Target, the REDY-like protein HapK from Pseudomonadota: MSAKTIIVFFNLKSTTDESQYLQWAKESDLPTVNTLSSVSSFEVFKGISIFGQDKPSPWDYFEVIHIDSADAFLNDIQTDEMQKIVEQFQSFAEDAHFIVTENILTA

Starting antibody Fv, with heavy (HC) and light (LC) chains each numbered sequentially: VH: EVQLVESGGGLVQPKGSLKLSCAASGFNFLFVAMNWVRQAPGKGLEWVARIILGLEGIVTYYADSVKDRFTISRDDSQSMLYLQMNNLKTEDTAMYYCVRGLFSYWGQGTSVTVSS VL: DIQMTQSPASLSASVGETVTITCRASGNIKNKLAWFQQKQGKSPQLLVYNANKLADGVPSRFSGSGSGTQYSLKINSLQPEDFGSYYCQHHLDAPFTFGGGTKLEIK

Computed backbone of the complex, before any changes:
């Protein structure tokens, strides 16, 4: 019923070619997920650094997925097309964490 | 390769109980919905139940015709789907199919006959 | 709950003909519609999902169309293996109701 935001952070596997991941994300992941009726937006962020420190980000990439409802999103990802996307993501990524959040304070 | 193998069907008397099983292999259960669909002899398809690991825990859904009598459950460690059927009626007589996700993969079915 | 009305209940056609089967939903299902083929004594097989997306391995002579409450499955140039029963189903939300079926028989 209520809108959620899924925050994902992960590293690429040592065997993953970053350019292949980025091409797949641009050509497959982003277009497919952003066309889901339950998804209002889906964006991918590259980790750069820890603010205020001379250190790289502890995670290679972050995803932010805004969904209209949990039930609708879970149903949308049950297609063979989306299951292939999930499998392909898992082939590129390791140590992925999917954090389900809810916006409880809005400015 | 996705495989779904149902078992546990058989002949049972009205008001009896039966537990169906479905062994799943060839895919990752993460966020995958599992369903039971049935087909009475010579009749059409009827969706029975769905179970999914939702964003805030396990969520189950039932057709009105089976609500409060049937219980869908899963054992993710063994990749098993179950349907506990209680207080069975003659109208529950059907082939029962284990079905993955958005109904893209179907098992072969297991036959349930409820008869005196 | 959304009810699915499928027509015709039976249909006779010859190899090489084109046929259309229709399905009406009692409410807007937002293109969340699937079509299945079931051959005698076999499990159903998914043909189409999301109204117009062909499942993997399904011949291109099958196509789905429609929106809102009205949907159709078209089978171009019927082949001997296309005879059997066809069902529509909405996959918007539970309960995931099926249409009554269409038996497609050789003329």
């Amino acid at each position: 019923m209520s809108a959620k935001t899924i925050i994902v952070f992960f590293n690429l596997k040592s065997t993953t070619d970053e350019s292949q991941y980025l091409q797949w994300a641009k050509e497959s992941d982003l277009p497919t997920v952003n066309t889901l009726s339950s998804v209002s937006s889906f964006e991918v962020f590259k980790g750069i650094s820890i603010f205020g420190q001379d250190k790289p980000s502890p995670w290679d990439y972050f995803e932010v997925i805004h969904i209209d409802s949990a039930d609708a999103f879970l149903n949308d990802i049950q297609t063979d097309e989306m299951q292939k996307i999930v499998e392909q993501f898992q082939s590129f990524a390791e140590d992925a964490h999917f954090i389900v959040t809810e916006n409880i304070l809005t400015a | 390769e996705v495989q779904l193998v149902e078992s546990g069907g058989g002949l049972v008397q009205p008001k009896g109980s039966l537990k169906l099983s479905c062994a799943a292999s060839g895919f990752n259960f993460l966020f995958v919905a599992m369903n039971w669909v049935r087909q009475a002899p010579g009749k059409g398809l009827e969706w029975v139940a769905r179970i999914i690991l939702g964003l805030e825990g396990i969520v189950t859904y039932y057709a009105d015709s089976v609500k409060d009598r049937f219980t869908i459950s899963r054992d993710d460690s063994q990749s098993m789907l179950y349907l506990q059927m209680n207080n069975l009626k003659t109208e529950d007589t059907a082939m029962y199919y284990c079905v993955r996700g958005l109904f893209s993969y179907w098992g072969q079915g297991t036959s349930v006959t409820v008869s005196s | 709950d959304i009810q699915m009305t499928q027509s015709p209940a039976s249909l006779s056609a010859s190899v090489g003909e084109t046929v259309t089967i229709t399905c009406r939903a009692s409410g807007n299902i937002k293109n969340k519609l699937a079509w299945f083929q079931q051959k005698q004594g076999k499990s159903p097989q998914l043909l189409v999902y999301n109204a117009n997306k062909l499942a993997d391995g399904v011949p291109s002579r099958f196509s789905g169309s429609g929106s809102g409450t009205q949907y159709s499955l078209k089978i171009n140039s019927l082949q001997p293996e296309d005879f059997g029963s066809y069902y529509c189903q909405h996959h918007l939300d539970a309960p995931f109701t099926f249409g009554g079926g269409t038996k497609l028989e050789i003329k």

Every structure and binding outcome described here was predicted by computation rather than measured.

## Design 1: HC 53

Changing HC leucine 53 to asparagine left computed binding about the same. Both residues only grazed target Leu74 from CDR-H2, so polarity seemed to matter little. The starting antibody remained the working design.

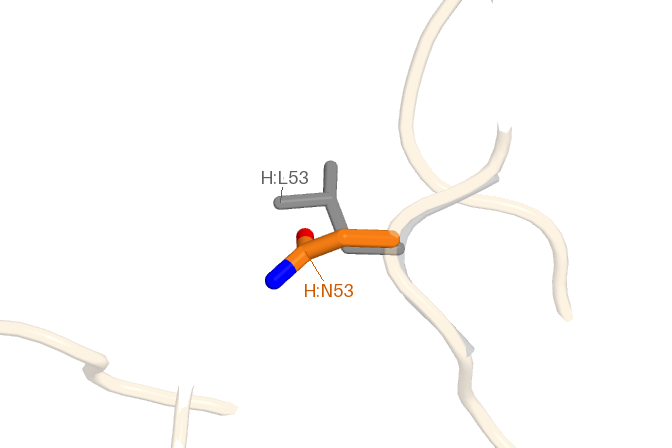
HC leucine 53 to asparagine, with the old side chain gray and the new orange; target residues, elsewhere blue, are too distant to appear. Here and below, any dashes link polar atoms that lie close in one sampled model; only those that persist from model to model count as bonds in the text.

## Design 2: HC 53, LC 93 and 94

HC leucine 53 to asparagine, LC aspartate 93 to lysine and LC alanine 94 to valine were together predicted to be harmless, without being helpful. Neither CDR-L3 position held a steady contact before or after. Elsewhere, hydrogen bonds to target Asp71 and Asn75 disappeared, while HC Leu55 gained packing against target Lys4. Nothing was kept.

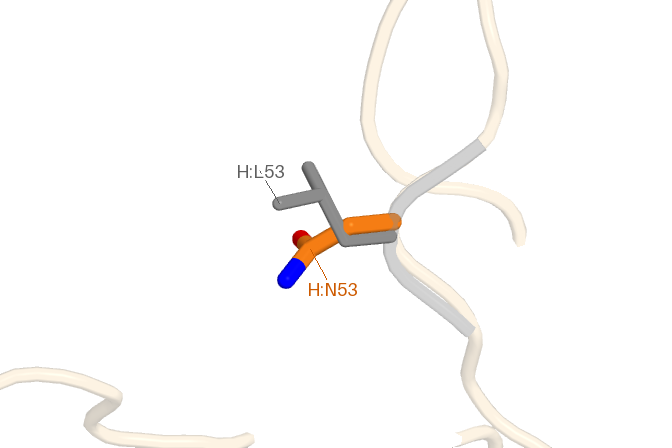
HC leucine 53 to asparagine, with no target residue near enough to draw.

## Design 3: HC 105

With HC tyrosine 105 to alanine, the modelled interface neither improved nor deteriorated. The CDR-H3 ring had only brushed target Asp80, which may explain why it was dispensable. The working design stayed.

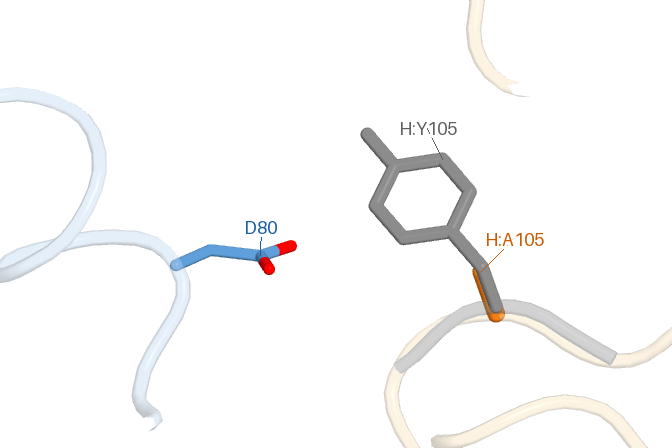
HC tyrosine 105 to alanine, beside target Asp80.

## Design 4: HC 31 and 33

HC phenylalanine 31 to leucine with HC alanine 33 to glutamine brought a large predicted loss. Both original CDR-H1 residues had made backbone hydrogen bonds to target Gln78, and Ala33 also nestled against it. No reliable pose emerged. Glutamine may have been too bulky, but neither change was tested alone, and both were dropped.

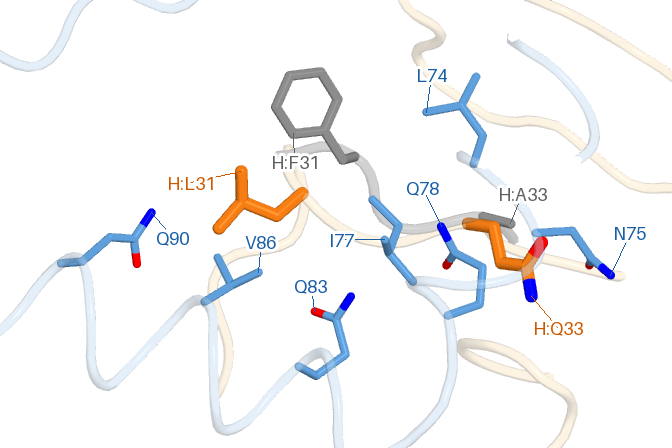
HC phenylalanine 31 to leucine and alanine 33 to glutamine, overlaid on the earlier pose near target Asn75, Gln78 and Gln83.

## Design 5: HC 31 and 32

Computed binding went up with HC phenylalanine 31 to lysine and HC valine 32 to methionine. Lys31 rested against target Gln83, replacing the backbone bond to Gln78. Whereas valine had scarcely reached the target, Met32 lay across its Gln78, Thr79, Asp80 and Gln83. Long, flexible side chains plausibly fitted this surface better, though their separate contributions were unknown.

The pose shifted too: HC Ile52 moved from target Leu74 to Asn75, HC Ala33 now bonded to the main chain of target Gln78, and the HC Leu53 backbone also reached Gln78. This became the working design.

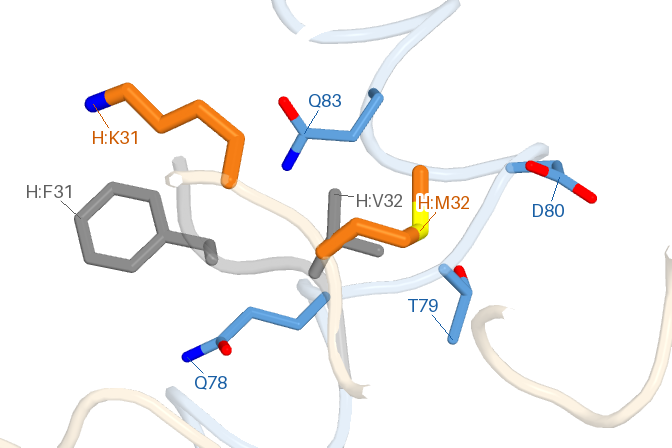
HC valine 32 to methionine and phenylalanine 31 to lysine near target Gln78, Thr79, Asp80 and Gln83, with the old binder overlaid on the new pose.

## Design 6: HC 53, 100 and 104

Combining HC leucine 53 to alanine, arginine 100 to lysine and serine 104 to lysine was predicted to be very harmful. In CDR-H3, Arg100 had formed a salt bridge and Ser104 a hydrogen bond with target Asp80. Lysines supplied positive charge but perhaps the wrong geometry. With no trustworthy pose, the cause stayed uncertain, and the set was discarded.

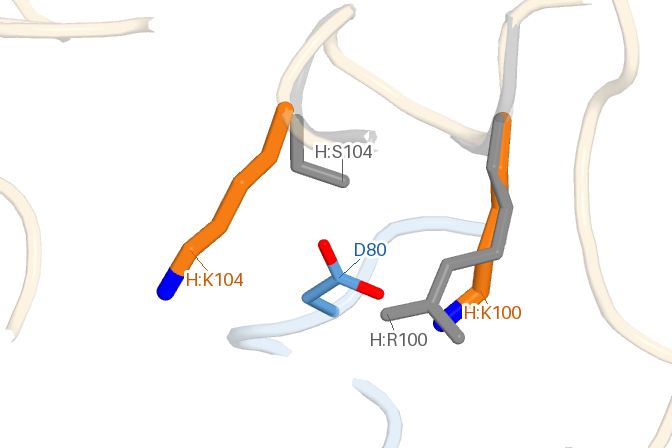
HC serine 104 to lysine and arginine 100 to lysine, overlaid on the earlier pose at target Asp80.

## Design 7: HC 52 and 59

HC isoleucine 52 to serine plus HC valine 59 to glutamate proved far inferior by the score. Ile52 had leaned on target Asn75, and Val59 had just reached target Asp71. The model could not place the variant confidently. Lost packing, repulsion between acids, or both could have been responsible. Neither change was kept.

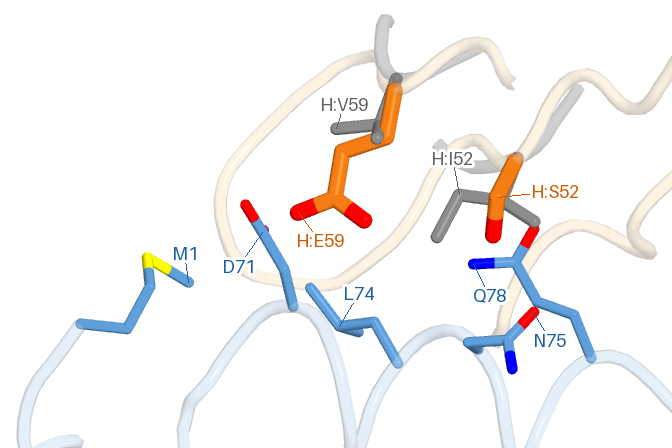
HC isoleucine 52 to serine and valine 59 to glutamate, overlaid on the earlier pose near target Asp71, Leu74 and Asn75.

## Design 8: HC 53 and 59, LC 49

After HC leucine 53 to isoleucine, HC valine 59 to glutamate and LC tyrosine 49 to phenylalanine, computed binding went down. Ile53 preserved the backbone bond to target Gln78, but Glu59 pressed a like charge against target Asp71. At framework position 49, phenylalanine still touched target Glu81 but lacked the hydroxyl that had bonded to it. Either defect could account for the decline, and the working design stood.

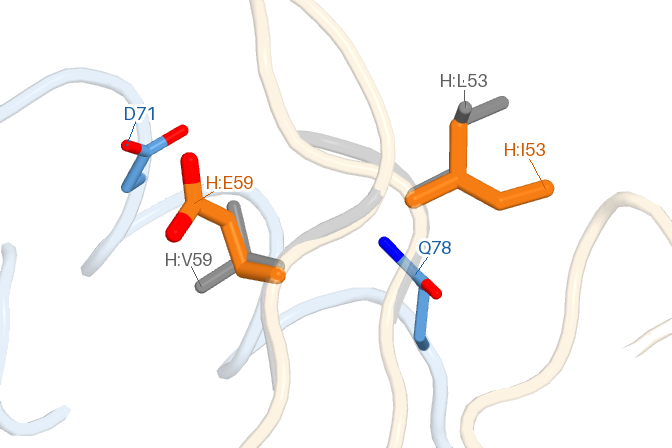
HC leucine 53 to isoleucine and valine 59 to glutamate, with target Asp71 and Gln78.

## Design 9: HC 104

Made alone, HC serine 104 to lysine caused a large predicted loss. Lysine replaced serine's hydrogen bond to target Asp80 with a salt bridge, but the pose shifted. HC Lys31 lost target Gln83, and HC Met32 lost target Thr79 and Asp80. The longer side chain apparently cost more in fit than its charge repaid, so serine stayed.

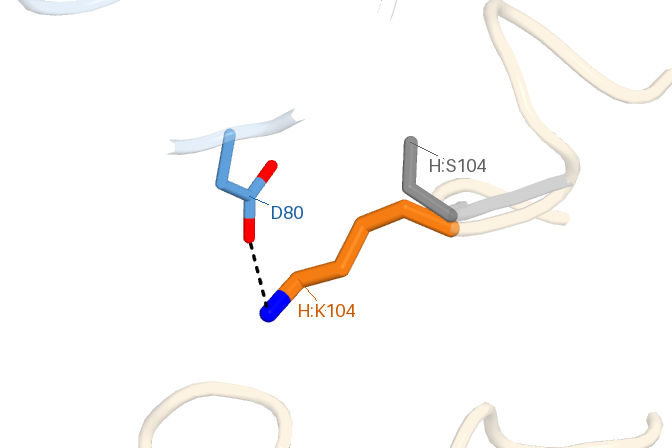
HC serine 104 to lysine at target Asp80, with the old binder overlaid on the new pose.

## Design 10: LC 32

LC lysine 32 to glutamine made no real difference to computed binding. This CDR-L1 residue kept its hydrogen bond to the target Thr35 backbone while losing contact with target Ser37. A neutral donor seemed sufficient, but the change was not adopted.

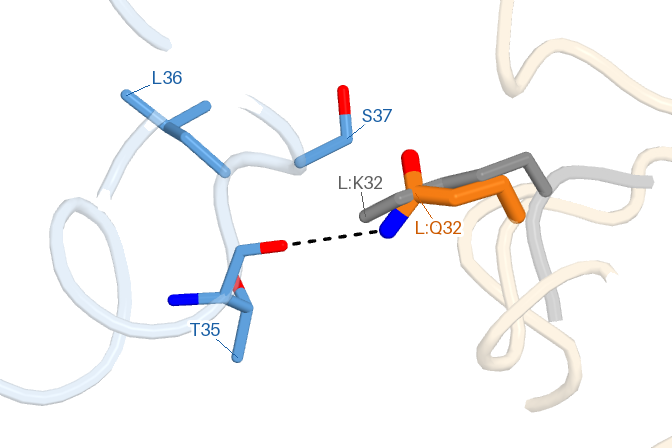
LC lysine 32 to glutamine, beside target Thr35, Leu36 and Ser37.

## Design 11: HC 53

HC leucine 53 to asparagine, now alongside Lys31 and Met32, gave a predicted gain. Both residues bonded to target Gln78 through the backbone, so the contacts did not explain the advantage. The same change had been neutral in Design 1, suggesting that its value depended on the shifted pose. Asn53 entered the working design.

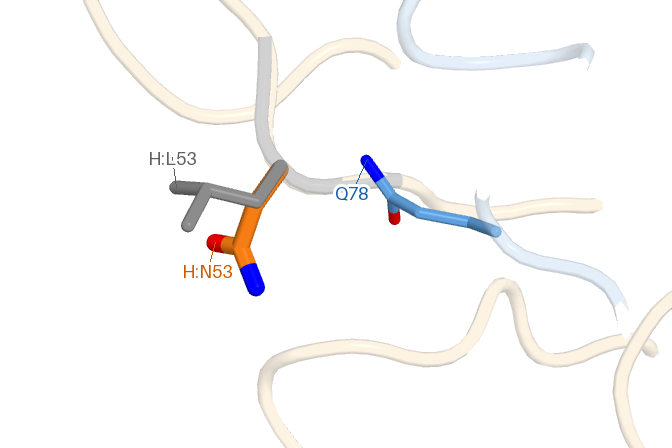
HC leucine 53 to asparagine, beside target Gln78.

## Design 12: HC 30, 55 and 105

With HC leucine 30 to arginine, leucine 55 to phenylalanine and tyrosine 105 to phenylalanine, the modelled interface improved. Position 30 still only skimmed target Gln78, and position 105 gave up its packing against target Asp80. In CDR-H2, Phe55 retained leucine's contact with target Ala70 and backbone bond to Asp71, and also reached target Val100. A larger ring on this hydrophobic patch was a plausible, though unisolated, cause. All three changes were carried forward.

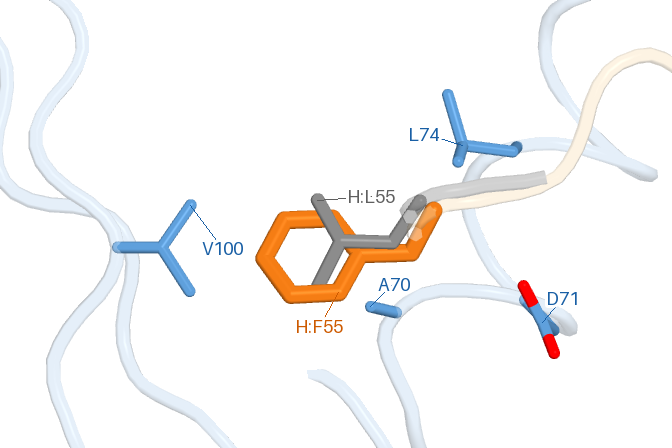
HC leucine 55 to phenylalanine, among target Ala70, Asp71, Leu74 and Val100.

## Design 13: HC 104

HC serine 104 to threonine was about level with the working design by the score. Its hydroxyl maintained the hydrogen bond to target Asp80, with some added packing. Unlike lysine, a small hydroxyl side chain appeared to fit. Serine was retained.

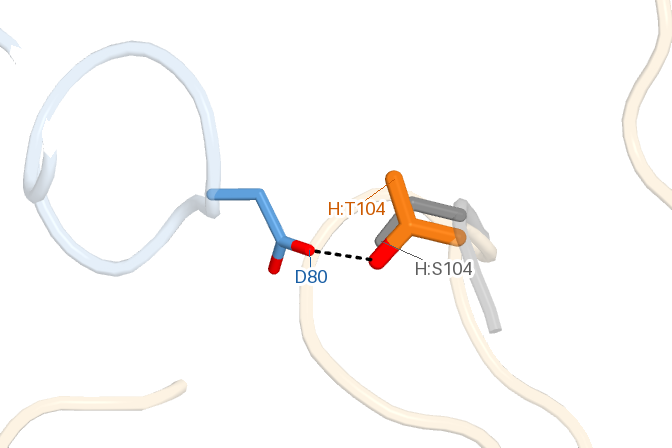
HC serine 104 to threonine, beside target Asp80.

## Design 14: LC 32

On changing LC lysine 32 to tyrosine, computed binding fell steeply. Tyrosine exchanged the bond to target Thr35 for hydrogen bonds and packing with target Ser37 and Asp76. However, the pose moved, pulling HC Lys31 off target Gln83 and HC Met32 off target Gln78 and Thr79. Since glutamine had been tolerated, the rigid ring seemed a likelier cause than the lost charge. Lysine stayed.

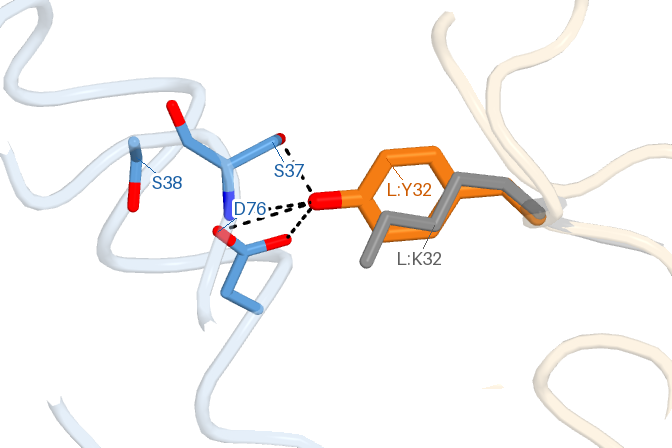
LC lysine 32 to tyrosine near target Ser37, Ser38 and Asp76, with the old binder overlaid on the new pose.

## Design 15: HC 31 and LC 49

When HC lysine 31 to arginine was paired with LC tyrosine 49 to aspartate, the modelled interface deteriorated sharply. Arg31 traded packing on target Gln83 for a backbone bond to Gln78. Asp49 lost tyrosine's hold on target Glu81, which its charge might have repelled. The pose shifted, and HC Met32 again left target Thr79 and Asp80. The two effects could not be separated, and both changes were dropped.

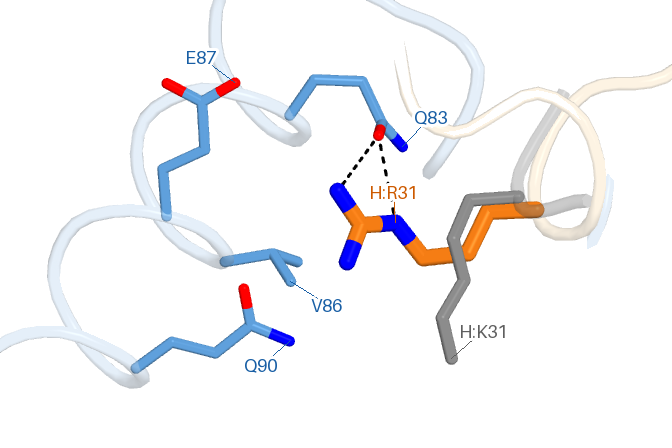
HC lysine 31 to arginine near target Gln83, Val86, Glu87 and Gln90, with the old binder overlaid on the new pose.

## Design 16: HC 30, 53 and 101

HC arginine 30 to leucine, asparagine 53 to arginine and glycine 101 to arginine together produced a severe predicted loss. No dependable pose remained. Asn53 had bonded to target Gln78 through its backbone, and Gly101 in CDR-H3 had lightly touched target Gln78 and Thr79. Arginine at either site may have crowded that loop, though neither was tested alone. The set was rejected.

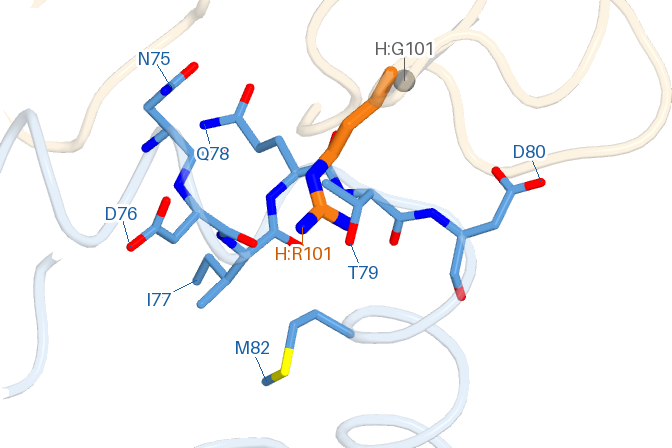
HC glycine 101 to arginine, overlaid on the earlier pose near target Gln78, Thr79 and Asp80.

## The final design

Design 12 was the best overall, far superior to the start by the score and with a confidently predicted interface. It carried HC Arg30, Lys31, Met32, Asn53, Phe55 and Phe105.

Its sequence: VH: EVQLVESGGGLVQPKGSLKLSCAASGFNFRKMAMNWVRQAPGKGLEWVARIINGFEGIVTYYADSVKDRFTISRDDSQSMLYLQMNNLKTEDTAMYYCVRGLFSFWGQGTSVTVSS VL: DIQMTQSPASLSASVGETVTITCRASGNIKNKLAWFQQKQGKSPQLLVYNANKLADGVPSRFSGSGSGTQYSLKINSLQPEDFGSYYCQHHLDAPFTFGGGTKLEIK

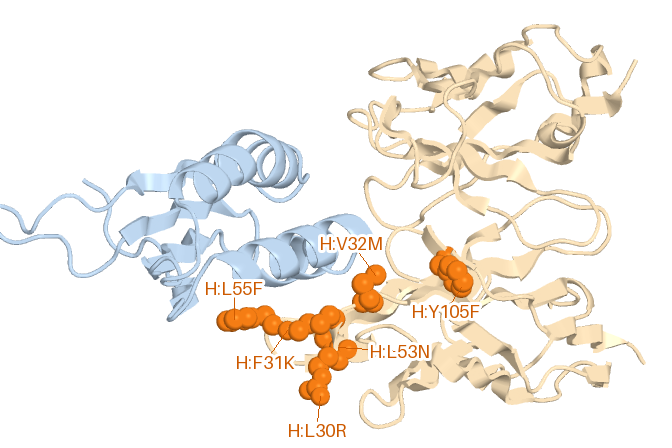
The final complex, with the target pale blue, the binder pale orange and side chains differing from the start as orange spheres.

## What HapK wants from a binder

The predictions favored a close fit along target Gln78 to Gln83, with long, flexible HC Lys31 and Met32, small HC Ala33, and backbone hydrogen bonds to Gln78 from HC Ala33 and Asn53. They favored meeting target Asp80 with HC Arg100 and a small hydroxyl residue at HC 104, and target Glu81 with LC Tyr49 and Lys53. In the best model, HC Arg50 and Ile52 held target Asn75, and aromatic HC Phe55 covered target Ala70 and Val100. Lysine or glutamine at LC 32 suited the target Thr35 backbone.

The predictions disfavored lysine at HC 104 and tyrosine at LC 32, whose new contacts came with a displaced CDR-H1. Less certainly, since these came only in combinations, they argued against acids facing target Asp71 or Glu81, shrinking HC 52, and bulk at HC 33 or 101.